Designing a minibinder against a DUF4116 domain-containing protein

The target is a DUF4116 domain-containing protein from unclassified Variovorax, possibly a single domain of it.

Target sequence: MNAALQTNAAYYARLLATVQHNGFLLRTINRREWTEELMLAAVRSEGRALQLIPDPSQAVIRAAVEQDGDALRYVVEQTDEICAVACRQWLSALHHIADDDMRERVIEELIEEGVLSNHPFNEAANAPAYAG

Starting binder: MLSEYEKKREEAGKEFYRKFARFFLKLHEEIKREGKIDPRKVTEEQLKEFYEEFLERYNVDEESLKLVEDLAFEVFKEIFKKILIR

Predicted starting complex, target first:
């Protein structure tokens, strides 16, 4: 058994455990050691740790907003998809959408999906006799 | 296939969702800026006051309101919670 390989694996496992415990501790790790797996673990622990990551992959961005919709504030290039993911996690993320037209499109998508309310208006419990 | 009434009610409801979202986003910023209101402690009476302010400021047409009035305040309260309370 190669002790150096097990020592390196044990060290890396400690790095993962560190960021799984507290995603902001990513900042204490040498950037040359920031693997995709490590960054995913960090944002899955704390979505707002996204602010520490320059040029994050789409997978890291998605994981961040899935954990905390508020992390949308740290997304440089917003897309309809990422904004909708953030808003499904926490509807207040709508105010982090920079582009007005994009925000309106996301609102429309959330309406069609039934995310805004558990009481859709198309359920008429006491519809009047007049029906169009 | 939806009846004419059901189509009108659905369309009115979607417009209310849009207006509620816009109103609550603005209210959220005001609450954050001023810090005088804890959304978790807002009473139903205070929610009714917000709802009346919404109706006055967002120029809701009378026909649309009558189509959804039976459920509108309950939906208003639900969306308040979803936007303002974590």
């Amino acid at each position: 058994m190669n002790a150096a390989l097990q020592t390196n694996a044990a060290y890396y496992a400690r790095l993962l455990a560190t960021v799984q415990h507290n995603g902001f501790l990513l900042r204490t790790i040498n950037r040359r050691e920031w693997t995709e797996e490590l960054m995913l673990a960090a944002v899955r622990s704390e979505g707002r740790a996204l602010q520490l990551i320059p040029d994050p992959s789409q997978a890291v961005i998605r994981a961040a907003v899935e954990q905390d919709g508020d992390a949308l504030r740290y997304v440089v290039e917003q897309t309809d998809e990422i904004c909708a993911v953030a808003c499904r996690q926490w509807l207040s993320a709508l105010h982090h959408i920079a582009d007005d037209d994009m925000r309106e499109r996301v609102i429309e998508e959330l309406i069609e999906e039934g995310v805004l309310s558990n009481h859709p208006f198309n359920e008429a419990a006491n519809a009047p006799a007049y029906a169009g | 296939m939806l009846s004419e009434y059901e189509k009108k009610r659905e369309e009115a409801g979607k417009e209310f969702y849009r207006k509620f979202a816009r109103f609550f986003l603005k209210l959220h910023e005001e609450i954050k800026r001023e810090g005088k209101i804890d959304p978790r402690k807002v009473t139903e009476e205070q929610l009714k006051e917000f709802y009346e302010e919404f109706l006055e400021r967002y120029n809701v047409d009378e026909e649309s309101l009558k189509l959804v009035e039976d459920l509108a305040f309950e939906v208003f309260k639900e969306i308040f919670k979803k936007i303002l309370i974590r």

All structures and binding changes here come from a model's assessment of each interface, not from measurement.

The first candidate is G13M/L71V/E78F, and its reference is the starting binder. G13 grazes target F121, L71 packs against it, and E78 hydrogen-bonds to target S117, N118 and H119. Predicted binding is greatly reduced. The model cannot place this binder with confidence, so the candidate is dropped. Phenylalanine may be too bulky for that polar loop, but the substitutions cannot be separated.

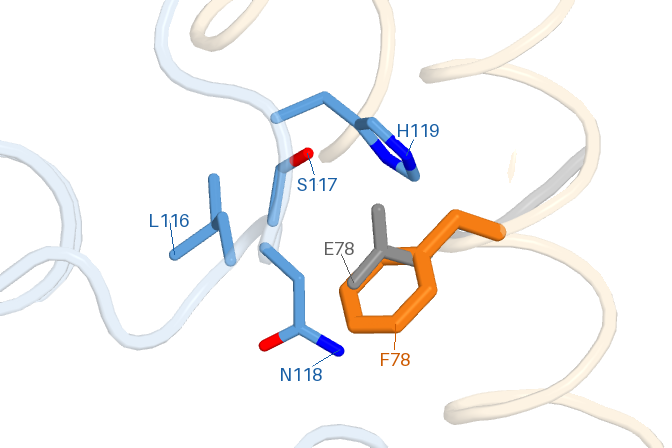
E78F, overlaid on the earlier pose near target L116, S117, N118 and H119, with the old side chain gray, the new one orange and target residues blue. The close-ups each come from a single predicted structure, whose polar contacts are dashed; some don't hold up in repeat predictions, and the text doesn't count them.

Next comes R22L/L25R. In the binder's first helix, R22 forms a salt bridge with target E104, and L25 rests on target L94 and H95. This candidate ranks far lower, with no reliable pose. Removing a charge pair while putting a charge against a hydrophobic patch is a plausible cause.

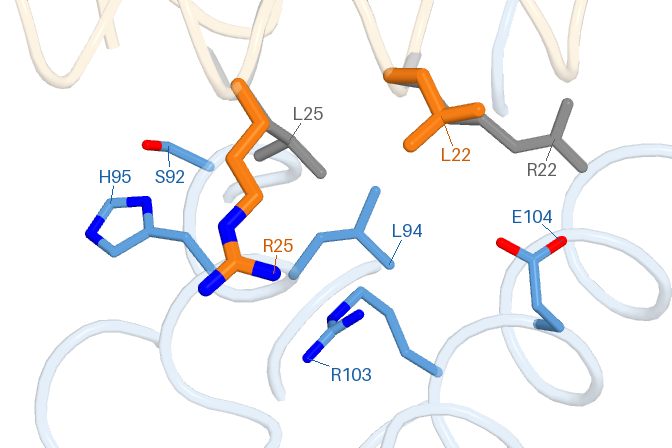
R22L/L25R, overlaid on the earlier pose near target L94, H95 and E104.

K14Y/E78A replaces a lysine that lies on target I111 and pairs with target E112, along with the glutamate bonded to the target's S117–H119 loop. The result is far inferior by the score. Its placement is uncertain, perhaps because polar anchors disappear from separate helices at once.

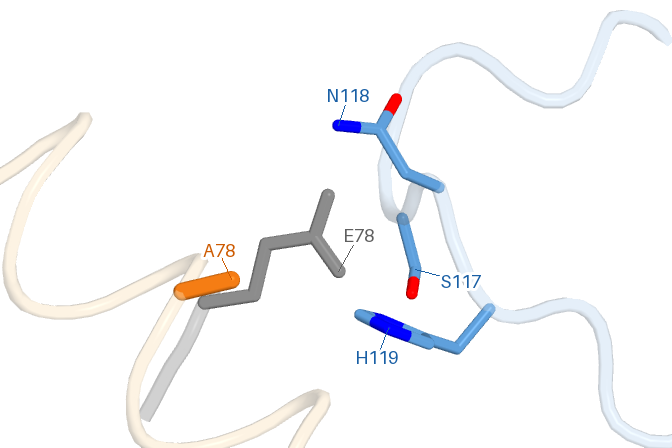
E78A, overlaid on the earlier pose near target S117, N118 and H119.

Y17L/A21V alters the middle of the first helix, where Y17 spreads across target I111, L116, S117 and F121, and A21 hardly reaches target I107. Predicted binding is greatly improved, and this becomes the reference. L17 packs on target I111, V21 packs on target I107, and binder E29 gains a hydrogen bond to target H95. Redistributing hydrophobic bulk probably seats the helix better, though neither substitution is tested alone.

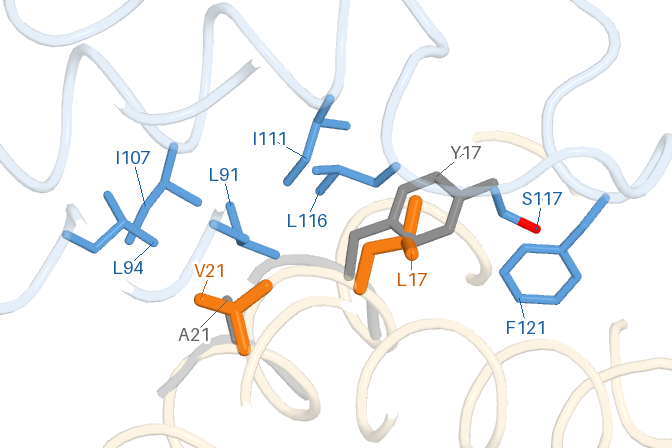
Y17L/A21V, with target I107, I111, L116 and F121.

In E78T/R86M, the loop-binding glutamate changes together with the terminal arginine, which pairs with target D68 and lies against target W90. The candidate ranks far below the reference. The pose shifts, T78 only brushes target S117, and M86 packs on target W90 and S92. Without the salt bridge and the loop hydrogen bonds, the binder may be freer to slide.

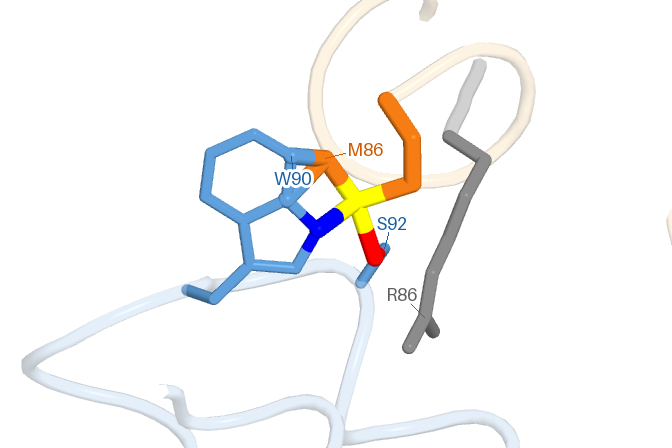
R86M beside target W90 and S92, with the old binder overlaid on the new pose.

I79G/I85Y/R86F again changes the arginine at target D68, plus I79, which packs on target L116, and I85, which skims target W90. Predicted binding falls steeply, and no convincing pose emerges. Glycine removes packing and may loosen the fourth helix, while phenylalanine cannot pair with an aspartate.

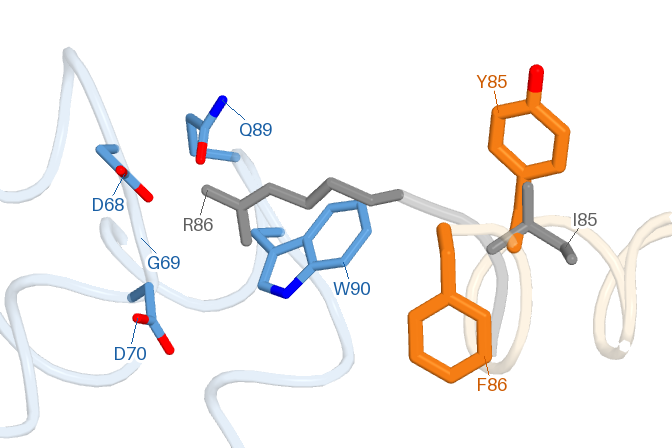
I85Y/R86F, with target D68, Q89 and W90.

With H28R/E78R, arginines replace the histidine bonded to target S92 and H95 and the glutamate on the target loop. By the score, this is much inferior. R28 bonds only to target H95, binder E29 loses its bond there, and R78 makes glancing contact with target N118, H119 and P120. Long, positive side chains seem a poor match for at least one of these sites.

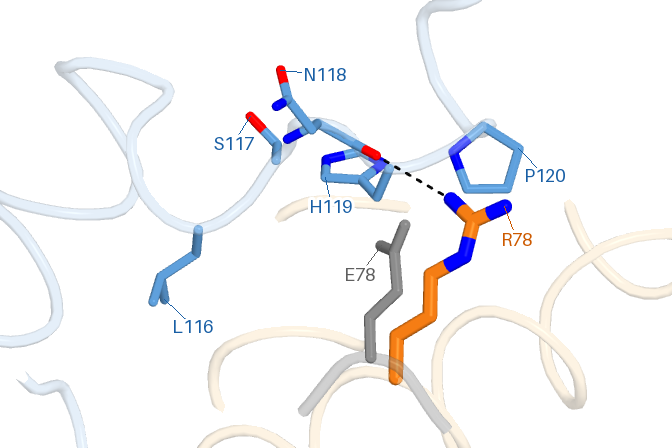
E78R, with target S117, N118, H119 and P120.

E29R/I79V/R86K changes the residues that meet target H95, L116 and D68, respectively. It ranks lower. R29 and V79 barely reach their partners, and K86 keeps the packing on target W90 but loses the salt bridge. Positive charge alone is apparently not enough at 86; arginine's reach and shape may matter.

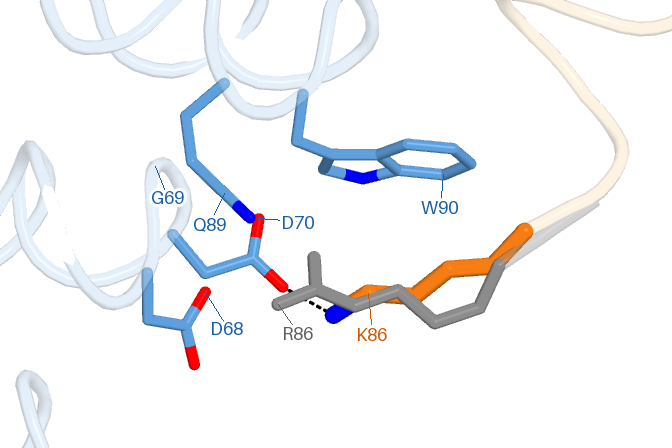
R86K, with target D68 and W90.

R18N/R86Q makes two arginines neutral: R18, which pairs with target E108 and packs on target I111, and R86 at target D68. Predicted binding is reduced. N18 hydrogen-bonds to target E104 and Q86 makes a backbone bond to target W90, but both salt bridges vanish, as does the one from binder R22. The new bonds probably cannot compensate.

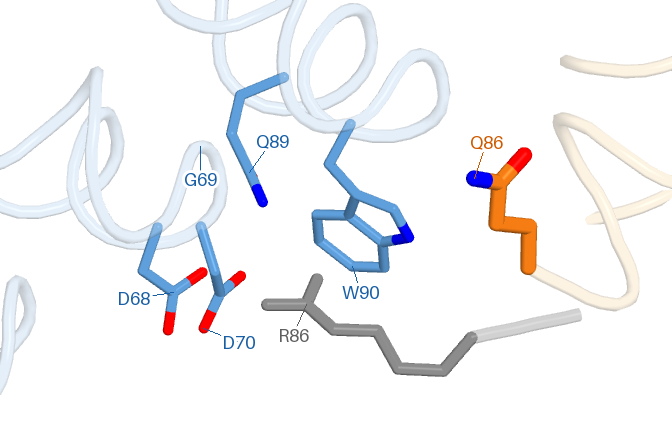
R86Q, with target D68 and W90.

G13A/I79T/I83V adds a methyl group near target F121 and shrinks the isoleucines resting on target L116 and L91. This ranks much lower. A13 now packs on target F121 and V83 still meets target L91, but T79 scarcely touches target L116. A smaller, polar side chain against that leucine is a likely cost.

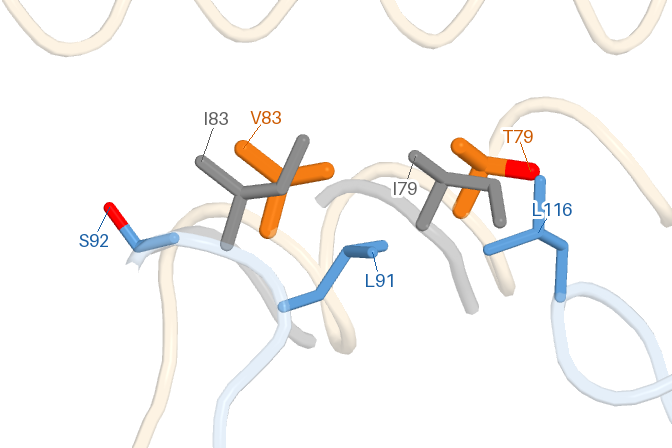
I79T/I83V, with target L91, S92 and L116.

R18M/E74Q replaces the partner of target E108 and a glutamate at the fringe of target H119. Predicted binding is sharply reduced. M18 packs on target I107, E108 and I111, and Q74 on target H119. The added packing may be a poor exchange for the salt bridge.

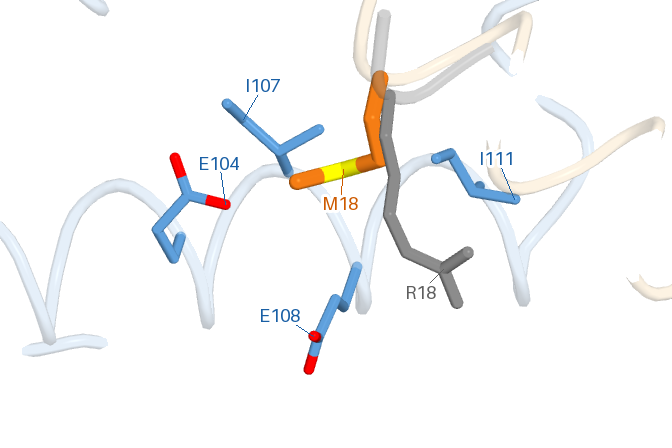
R18M, with target I107, E108 and I111.

H28E/V75D/E78V changes both contacting helices. H28 bonds to target S92 and H95, V75 packs on target S117 and F121, and E78 bonds to the target loop. The candidate is superior by the score and becomes the reference, retaining Y17L/A21V. E28 keeps the bonds to target S92 and H95, D75 hydrogen-bonds to target H119, and V78 makes only light contact. Binder L17 also gains packing on target L116. So E78 is dispensable here, perhaps because the carboxylate at 75 takes over its role, though no substitution can be credited alone.

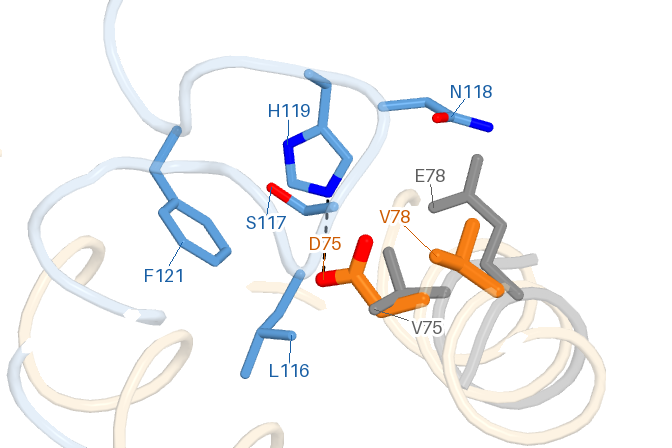
V75D/E78V, with target S117, N118, H119 and F121.

Now consider L17G/R22K/V78I. L17 packs on target I111, L116 and F121, R22 pairs with target E104, and V78 skims the target loop. Predicted binding is weaker. K22 preserves the salt bridge and I78 packs on target L116, S117 and N118, but G17 leaves little contact and binder D75 trades target H119 for S117. Losing the leucine's hydrophobic bulk is a likely contributor.

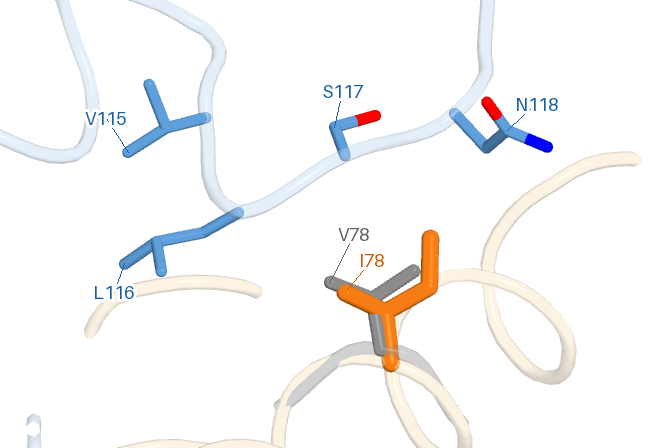
V78I, with target L116, S117 and N118.

L25I/I83V/R86S changes the leucine on target L94 and H95, the isoleucine on target L91, and the terminal arginine. It falls far down the ranking. Each new residue still packs, but the backbone bond from 25 to target H95 and the salt bridge to target D68 are gone. Those losses may explain the drop, along with the lower helix preference of isoleucine at 25.

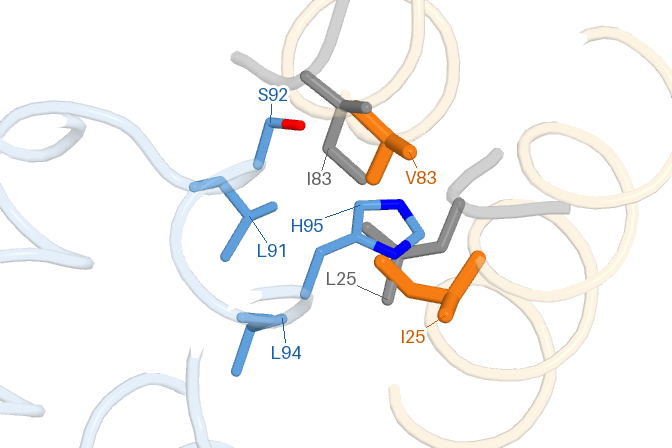
L25I/I83V, with target L91, L94 and H95.

In I83Y/I85S, the residues replaced are I83, on target L91, and I85, at the edge of target W90. The score marks this as far inferior. Y83 packs on target W90 and L91, S85 finds no stable partner, and the pose moves, costing the first helix contacts with target L116, F121 and N122. The larger ring may be pushing the binder out of position.

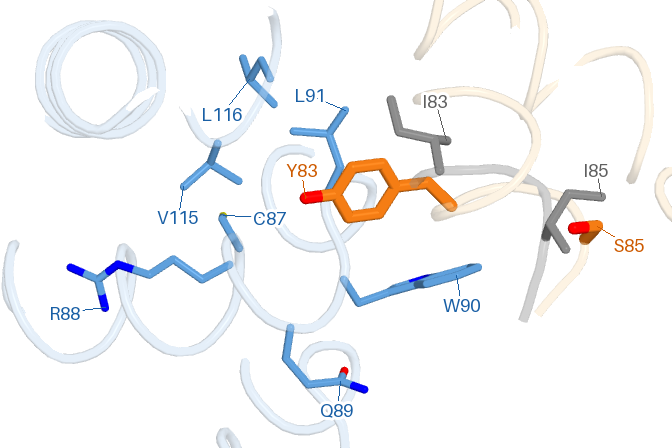
I83Y/I85S near target W90 and L91, with the old binder overlaid on the new pose.

E10L/G13K changes residues that only graze target F121 and, for E10, N122. Predicted binding is essentially unchanged, and the reference stays. Both new side chains pack on target F121, and K13 bonds to target S117 and the H119 backbone. Meanwhile, binder R9 and D75 lose their bonds to target F121 and H119, so gains and losses may cancel.

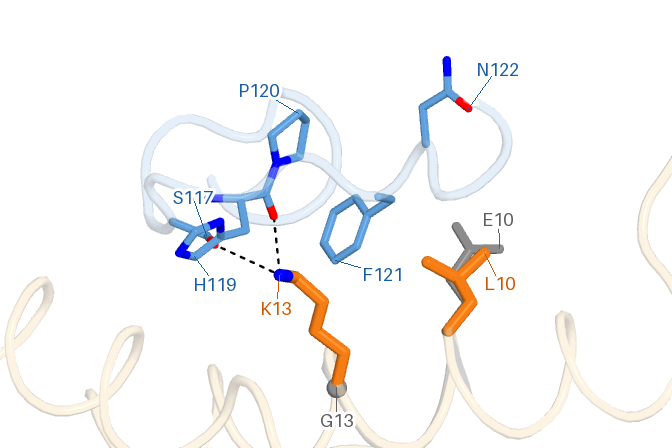
E10L/G13K, with target S117, H119, F121 and N122.

V78Q/R86W replaces the valine beside the target loop and the arginine at target D68. It ranks below the reference. Q78 hydrogen-bonds to target N118 and the L116 backbone, while W86 packs on target W90. The missing salt bridge probably outweighs the new bonds.

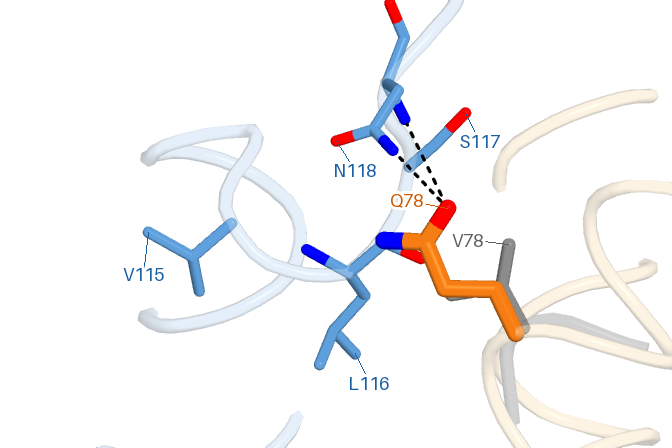
V78Q, with target L116, S117 and N118.

L25P/K82E changes the leucine on target L94 and H95, and a lysine that packs on target L91 and L116 and bonds to the target V115 backbone. Predicted binding is greatly reduced, with no trustworthy pose. Proline probably disrupts the first helix, and glutamate cannot donate the lysine's hydrogen bond.

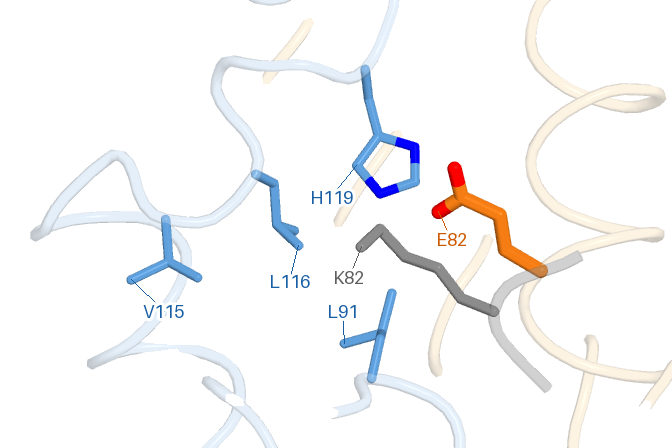
K82E, with target L91, V115 and L116.

The best design overall carries Y17L/A21V/H28E/V75D/E78V. It ranks far above the start, and its predicted interface is confident.

Final binder: MLSEYEKKREEAGKEFLRKFVRFFLKLEEEIKREGKIDPRKVTEEQLKEFYEEFLERYNVDEESLKLVEDLAFEDFKVIFKKILIR

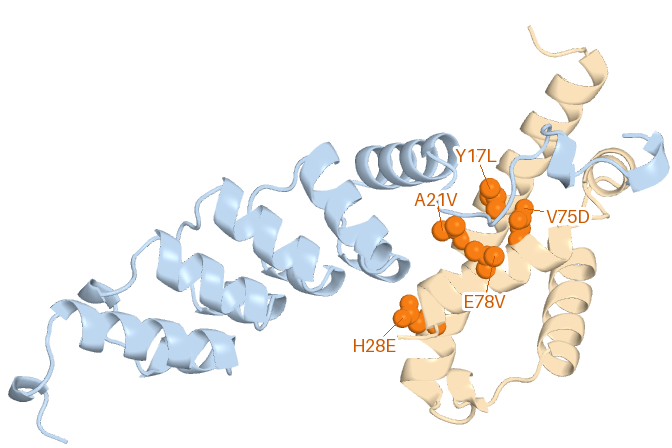
The final complex, with the target pale blue, the binder pale orange and side chains that differ from the start as orange spheres.

What does this target want? Substitutions always come in groups, so each preference is an inference. The predictions favor medium-sized aliphatic side chains at the center: binder L17 and V21 against target I107, I111 and L116, binder L25 against target L94 and H95, and binder I79 and I83 against target L91 and L116. Binder K82 adds packing there and a bond to the target V115 backbone.

Around that center, they favor positive binder residues facing target acids: K14 with E112, R18 with E108, R22 with E104, and R86 with D68. Every candidate that replaces R18 or R86 ranks lower. The target's histidines suit carboxylates, with binder E28 and E29 at H95 and binder D75 at H119. With D75 present, a small valine serves at 78.

The predictions argue against trading salt bridges for packing, shrinking I79, resizing I83, replacing L25, and putting glycine or proline into the contacting helices. Extra contacts from binder positions 10 and 13 bring no predicted gain.